A minibinder against a LysR family transcriptional regulator

A phenylalanine stood out from a helix in the middle of this site, with a proline-rich stretch and a short strand beside it. It belonged to the target, a LysR family transcriptional regulator from Pseudomonadota, and facing it was a three-helix minibinder of 64 residues. Every structure and binding effect described here was computed, and none was measured.

The target sequence was: MDLKRLKYFCAVVEHGSISKAAQALHISQPPLSKRLQELEEEVGAPLFLRQSGKIEPTPTGFFLYNHAVEVLKNIQNIERETQLFAGRPERSKSG

The binder began as: SEEEIRKIVRPKIEKIVDIYSRRADNGEPLTKEERKYISETLNSMSPEERKIALEIQEEIYSAQ

In silico complex, binder last:
């Protein structure tokens, strides 16, 4: 399980659509679908249910989503804090 | 029994599905309160209850 797969997984949960998630990620659908299938195989349980063009998380899928969001937020925080420690300013406008 | 478990689990899954439907209908992301409710509800279930939860979710979507 890696950060790229978690990012792809979260995008699909958030958009409710593999096609919309692929557009947001700037990749095609086949590699996105393959990464999701690999993640389901690694977990050993389905993470999504597909219904009439919709895709919604299973109970296991939602559990993973909640944790994956926190992991991805922490990565962003580490990046920002490291830049501040190194003396680089945040991307914000002063007064 | 499985029937008793289904009686307990079904209303919980119906509420979770209603929350997903509310997001789909109004386009607003899940609130912190909604995410907390779903998380706590699913985490309180036993492994057997979670298997049945998936089955019920599948049934709801099949019934349309």
């Amino acid at each position: 399980m890696d950060l790229k797969r978690l990012k792809y997984f979260c995008a699909v949960v958030e958009h409710g659509s593999i096609s919309k998630a692929a557009q947001a990620l700037h990749i095609s659908q086949p590699p996105l679908s393959k990464r999701l299938q690999e993640l389901e195989e690694e977990v050993g349980a389905p993470l999504f249910l597909r219904q009439s063009g919709k895709i919604e998380p299973t109970p296991t899928g939602f559990f993973l989503y909640n944790h994956a969001v926190e992991v991805l937020k922490n990565i962003q925080n580490i990046e920002r804090e490291t830049q501040l420690f190194a003396g680089r300013p945040e991307r914000s406008k002063s007064g | 029994s499985e029937e008793e478990i289904r009686k307990i689990v079904r209303p919980k899954i119906e509420k979770i599905v209603d929350i997903y439907s509310r997001r789909a209908d109004n386009g607003e992301p899940l609130t912190k309160e909604e995410r907390k409710y779903i998380s706590e509800t699913l985490n309180s279930m036993s492994p057997e209850e979670r298997k049945i939860a998936l089955e019920i979710q599948e049934e709801i979507y099949s019934a349309q």

Substitutions were always made in the binder, and each mutant was compared with the current lead, initially this starting design.

With tyrosine 20 to methionine and isoleucine 38 to valine, the binder was expected to bind less tightly. Tyr20, on its first helix, had rested against the target's Glu56, Pro57 and Phe62, while Ile38 met Phe62 from the second helix. The mutant could not be placed reliably, so its contacts were unknown. Losing bulk around Phe62 may have hurt, and the starting design stayed.

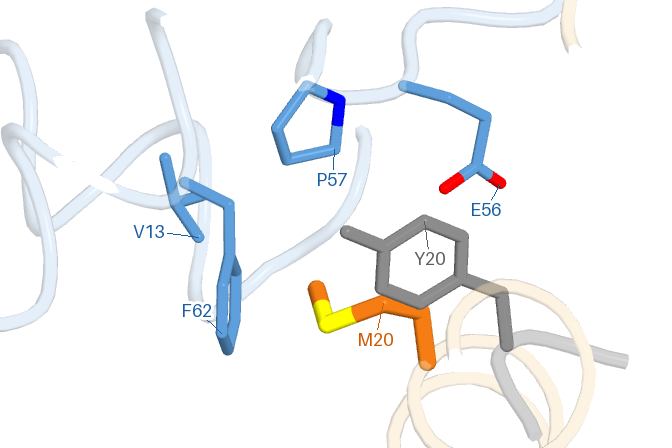
Tyrosine 20 to methionine near target Val13, Glu56, Pro57 and Phe62, with the old side chain gray, the new one orange and target residues blue. In every panel, a dashed line is a polar contact in that particular model; some don't hold up in repeat predictions, and the text doesn't count them.

It seemed from the prediction that valine 17 to arginine left affinity higher. Val17 had made no lasting contact, whereas the long, positive arginine reached the target's Glu56 and formed a salt bridge, a likely source of the gain. Elsewhere, the binder's Ile16 met Phe62 and Tyr20 hydrogen-bonded to the backbone of target Val13, although Arg35 left Phe62 and Ser39 lost its hydrogen bond to target Asn66. This mutant became the current lead.

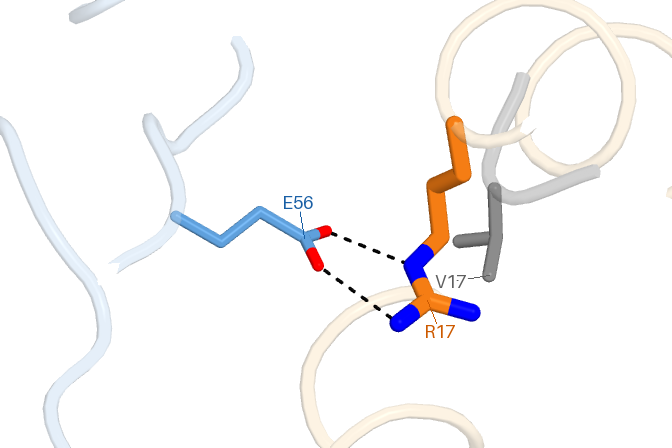
Valine 17 to arginine, with target Glu56.

The mutant combining glutamate 28 to valine with asparagine 43 to glutamate gave a predicted gain in affinity. Loop position 28 only grazed the target's Glu14, before and after, though valine removed a negative charge near that acid. Asn43 had scarcely reached target Phe63, and the longer glutamate lay against it. Either substitution could have helped, and both were carried forward.

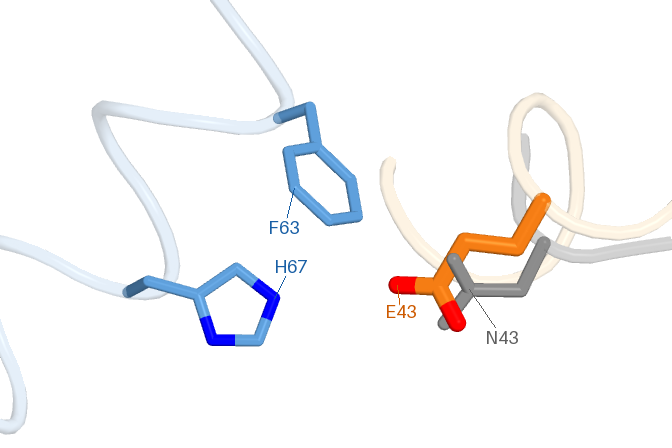
Asparagine 43 to glutamate, with target Phe63 and His67.

The binder bearing arginine 35 to methionine and leucine 42 to phenylalanine underperformed the current lead in predicted binding. In that lead, Arg35 lay along the target's Tyr65, Asn66 and Val69 and formed a salt bridge with Glu70, despite the positive Lys73 nearby. Methionine kept only Tyr65 and Asn66. Phe42 added target Phe62 to the leucine's contact with Pro59, but the bridge from Arg17 to Glu56 also disappeared. The lost charge pairs may have outweighed the extra packing, and the mutant was dropped.

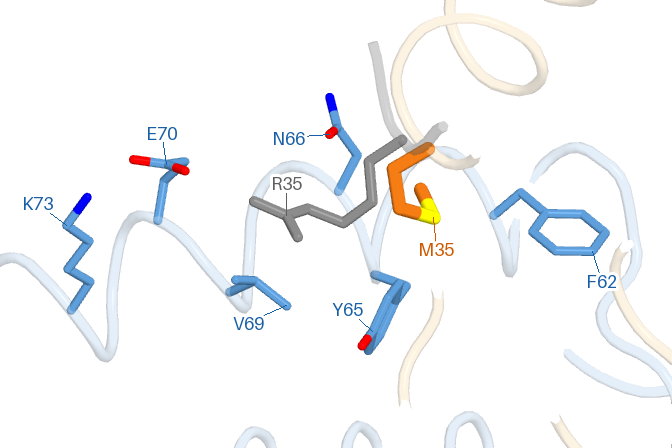
Arginine 35 to methionine, with target Phe62, Tyr65, Asn66, Val69, Glu70 and Lys73.

Predicted affinity after tyrosine 20 to methionine, this time alone, stood far below that of the current lead. The tyrosine had touched the target's Val13, Glu56, Pro57 and Phe62 and hydrogen-bonded to the Val13 backbone. Again no dependable arrangement of the complex emerged. Methionine has neither a flat ring nor a side-chain hydrogen-bond donor, which suggested that this spot needed one or both. Tyr20 stayed.

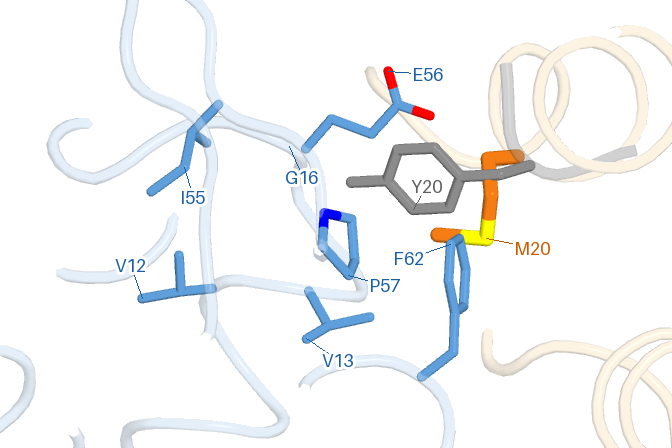
Tyrosine 20 to methionine, with target residues including Val13, Glu56, Pro57 and Phe62.

The next change was arginine 35 to valine with lysine 36 to arginine, and the modelled hold on the target was looser. Short Val35 reached only the target's Asn66, giving up Tyr65, Val69 and the Glu70 bridge. Lys36 had brushed Asn66, and Arg36 found no steady partner, so moving the arginine along by one position apparently did not replace it. The binder's Glu43 gained a hydrogen bond to target His67, but the lead was unchanged.

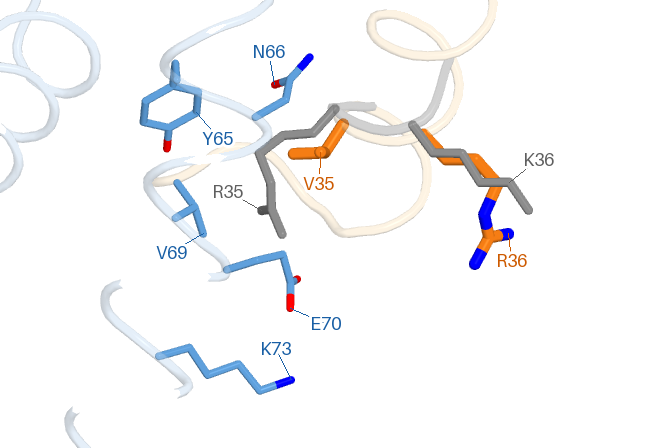
Arginine 35 to valine and lysine 36 to arginine, with target Tyr65, Asn66, Val69, Glu70 and Lys73.

With leucine 54 to tryptophan, the binder was expected to bind less tightly. Leu54, on the third helix, sat against the target's Thr58 and Pro59. Tryptophan kept both and added Pro46, so the contacts did not explain the decline. The large, rigid ring may have been an awkward fit, and the leucine was retained.

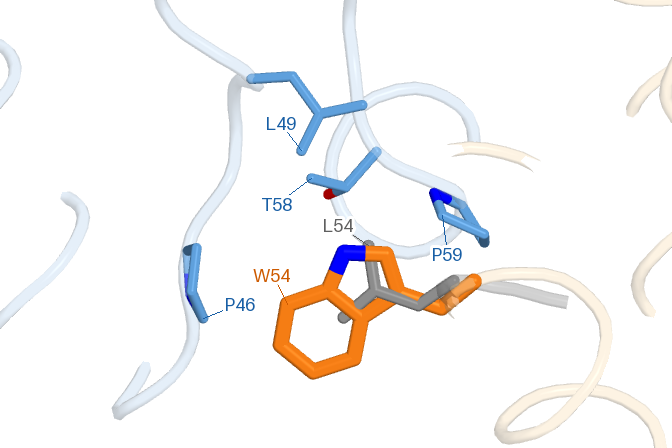
Leucine 54 to tryptophan, with target Pro46, Leu49, Thr58 and Pro59.

It appeared that leucine 30 to glutamate with tyrosine 61 to histidine left predicted affinity far lower. The binder's loop residue Leu30 had leaned on target Tyr65, which glutamate hardly touched. Tyr61 had lain against the target's Leu49, Arg50, Gln51 and Glu56, with hydrogen bonds to the backbone of Leu49, Gln51 and Lys54. Histidine touched Leu49 and Lys54 and traded those bonds for one to Glu56. The binder's Pro29, Arg35 and Ile38 lost contacts too. The damage could not be assigned to either substitution, and neither was kept.

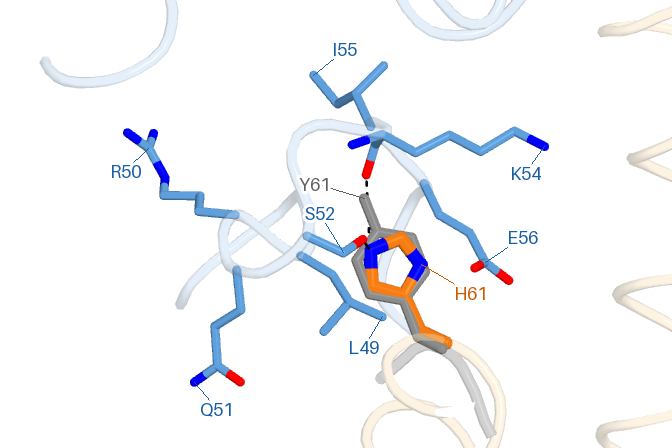
Tyrosine 61 to histidine, with target residues including Leu49, Arg50, Gln51, Lys54 and Glu56.

Pairing leucine 30 to alanine with arginine 35 to tyrosine brought a large predicted loss of affinity. Alanine fell short of the target's Tyr65. Tyr35 settled against Phe62 and Tyr65 but surrendered Asn66, Val69 and the Glu70 bridge, while the binder's Pro29 came away from target Glu14. An added ring seemed a poor exchange for the leucine and the charge together, and the lead stood.

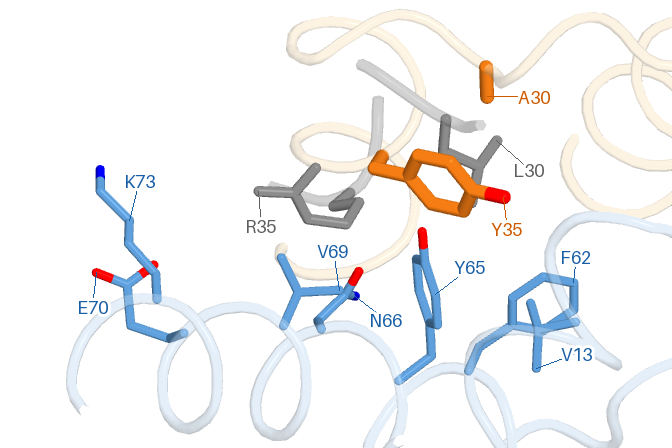
Arginine 35 to tyrosine and leucine 30 to alanine, with target residues including Phe62, Tyr65, Asn66, Val69 and Glu70.

The binder bearing tyrosine 20 to tryptophan and tyrosine 61 to valine far outperformed the current lead in predicted binding. Trp20 preserved the hydrogen bond to the target's Val13 backbone and the contacts with Glu56, Pro57 and Phe62, while its packing shifted from Val13 to Gly16. Val61 touched only Gln51 and Glu56, without the tyrosine's backbone bonds, and the binder's Leu54 gained target Leu49. A broader ring that could still donate a hydrogen bond plausibly suited position 20, though neither substitution was tested alone. Evidently the bonds from Tyr61 were dispensable in this combination, which became the current lead.

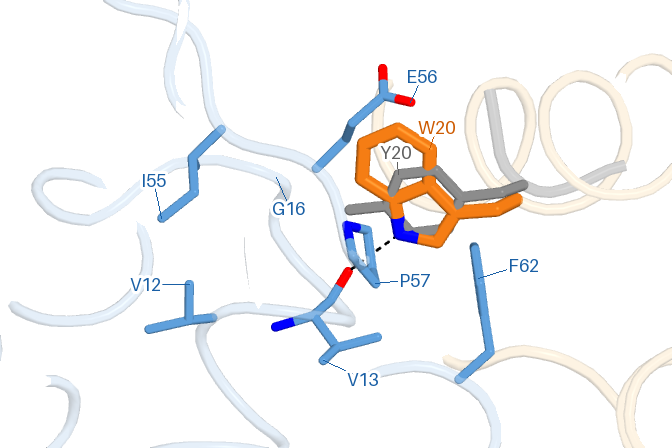
Tyrosine 20 to tryptophan, with target residues including Val13, Gly16, Glu56, Pro57 and Phe62.

Computed affinity after isoleucine 16 to tyrosine and arginine 17 to glutamine stood far below that of the current lead. Tyr16 stayed on the target's Phe62 and added a hydrogen bond to the Pro57 backbone. Neutral Gln17 reduced the salt bridge with Glu56 to a hydrogen bond. Meanwhile Trp20 lost its bond to Val13 and its contacts with Gly16 and Glu56. The missing charge, the disturbed tryptophan or both could have been responsible, and the pair was discarded.

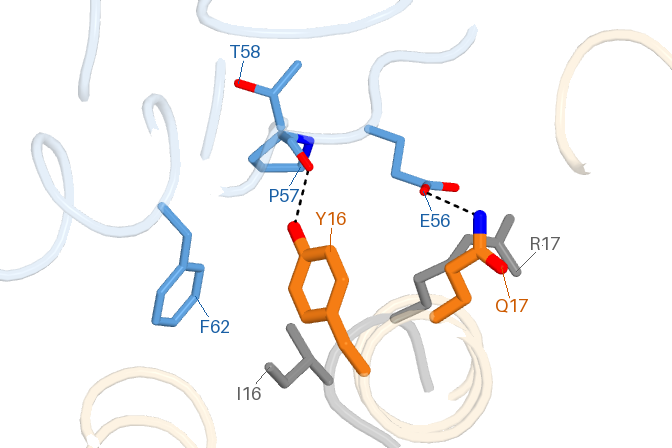
Isoleucine 16 to tyrosine and arginine 17 to glutamine, with target Glu56, Pro57, Thr58 and Phe62.

Then came arginine 23 to glycine with alanine 24 to methionine, and the predicted hold was much looser. Arg23 had just skimmed the target's Glu14, and glycine made no stable contact. Ala24 had sat lightly by target Val13 through Gly16, whereas methionine pressed on Glu14. Trp20 again lost its hydrogen bond, and Leu54 left target Leu49. Glycine may have destabilized the first helix, or methionine may have crowded it. The lead remained.

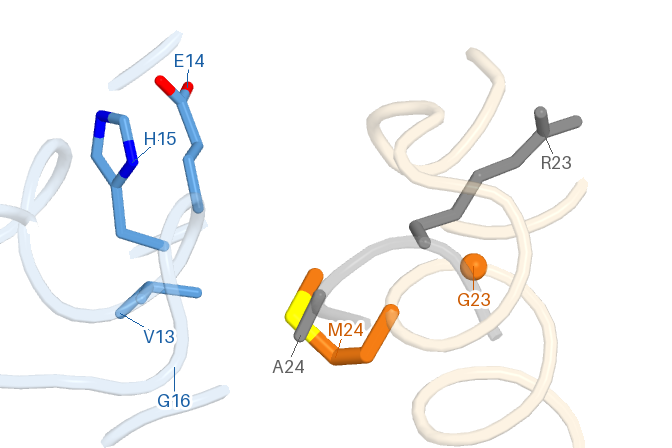
Alanine 24 to methionine and arginine 23 to glycine, with target Val13, Glu14, His15 and Gly16.

With glutamate 43 to methionine and glutamine 57 to alanine, the binder was expected to bind far less tightly. Methionine, like glutamate, lay on the target's Phe63. Ala57 still touched Leu49 but could not make the glutamine's hydrogen bonds to target Glu56 and the Pro57 backbone, and the binder's Leu54 slipped off Leu49 and Pro59. That suggested Gln57 helped seat the third helix, although the charge lost at 43 might also have mattered. Both substitutions were set aside.

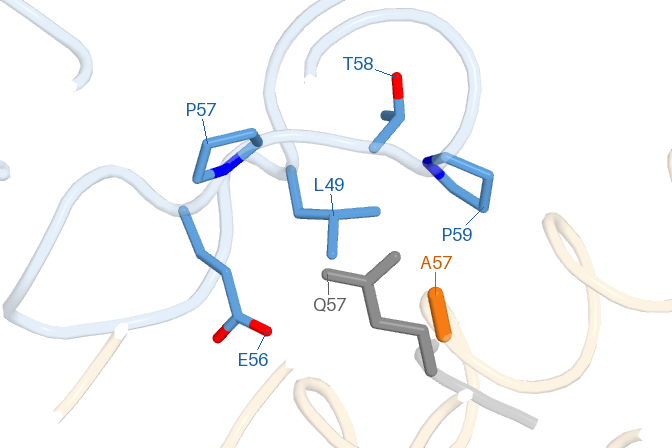
Glutamine 57 to alanine, with target Leu49, Glu56, Pro57, Thr58 and Pro59.

It seemed that isoleucine 38 to methionine with glutamate 43 to aspartate left modelled affinity lower. Met38 maintained the isoleucine's contact with target Phe62. Aspartate kept the charge but, being a carbon shorter, scarcely reached Phe63, much like the original asparagine. The binder's Leu42 picked up Phe63, while Leu54 lost Leu49. Shorter reach at 43 or greater flexibility at 38 could have been the cost, and the lead held.

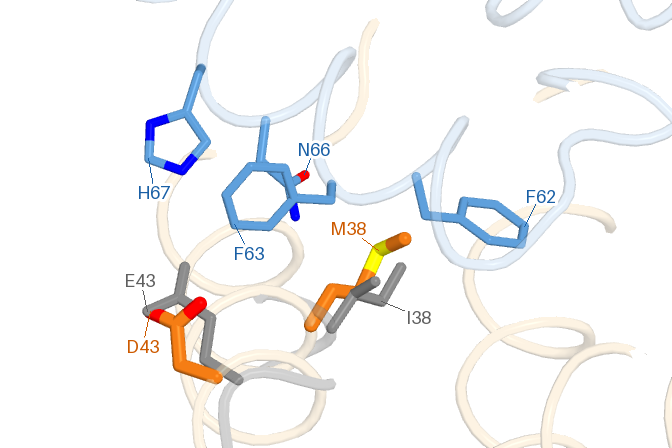
Isoleucine 38 to methionine and glutamate 43 to aspartate, with target Phe62, Phe63, Asn66 and His67.

The mutant with glycine 27 to glutamine and arginine 35 to threonine showed a large predicted drop in affinity. Gly27 had grazed the target's Glu14 and His15, and glutamine found no regular partner. Thr35 only brushed Asn66, with no bridge to Glu70. The binder's Pro29 and Leu30 lost their contacts, perhaps because the loop needed glycine's flexibility, and Trp20 lost its hydrogen bond. Like the other replacements of Arg35, this one came with a second substitution and was not kept.

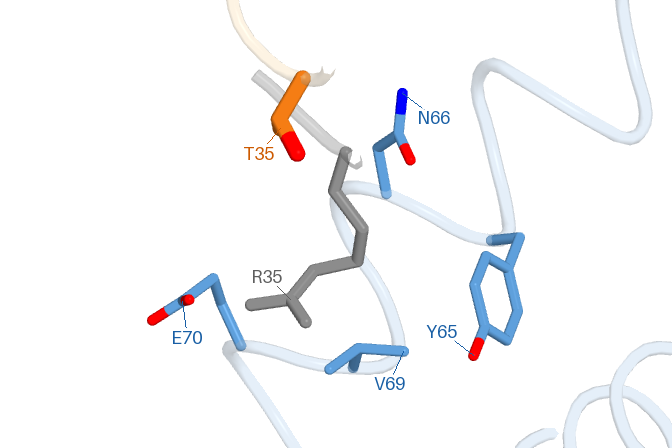
Arginine 35 to threonine, with target Tyr65, Asn66, Val69 and Glu70.

The binder bearing alanine 24 to tyrosine and glutamate 58 to isoleucine fell far short of the current lead in predicted binding. Position 58 touched the target's Leu49 either way. Tyr24 pressed on target Gly16, while Trp20 lost both that contact and its bond to Val13. The binder's Arg23 gained hydrogen bonds to the Val13 and Glu14 backbone. As with methionine, bulk at 24 may have unseated the tryptophan, and the lead stayed.

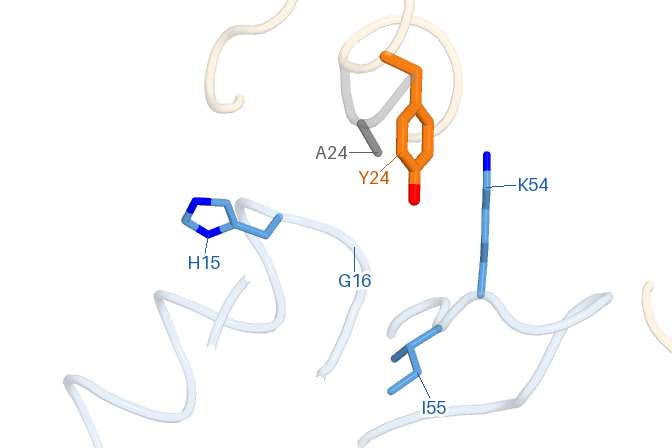
Alanine 24 to tyrosine, with target His15, Gly16, Lys54 and Ile55 and the old binder laid onto the new pose.

The best design overall therefore carried valine 17 to arginine, tyrosine 20 to tryptophan, glutamate 28 to valine, asparagine 43 to glutamate and tyrosine 61 to valine. It was predicted to bind far better than the starting design, with a confidently modelled interface.

Its sequence was: SEEEIRKIVRPKIEKIRDIWSRRADNGVPLTKEERKYISETLESMSPEERKIALEIQEEIVSAQ

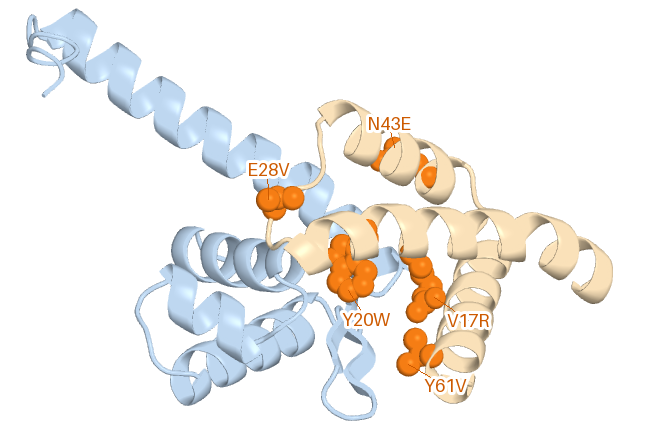
The whole final complex, with the target pale blue, the binder pale orange and side chains that differ from the start as orange spheres.

What the predictions favored against this target was an aromatic hydrogen-bond donor at binder position 20, tryptophan in the best design, lying against target Pro57 and Phe62 and bonding to the Val13 backbone. They favored arginines at 17 and 35 to reach the target's Glu56 and Glu70. Aliphatic side chains supplied much of the rest: binder Ile16 and Ile38 on Phe62, Leu30 on Tyr65, and Leu42 and Leu54 on Pro59. The preferred binder also had glutamine at 57 to bond with Glu56 and the Pro57 backbone, and glutamate at 43 to reach Phe63, while valine sufficed at 61 alongside Trp20.

The predictions argued against methionine at 20 and tryptophan at 54, each tested alone. Less certainly, because these came in pairs, they disfavored neutral residues at 17 or 35, bulk at 24, glycine at 23, and the loss of Gly27, Leu30 or Gln57. Added contacts often came with weaker predicted binding when a salt bridge or the hydrogen bond from position 20 was lost.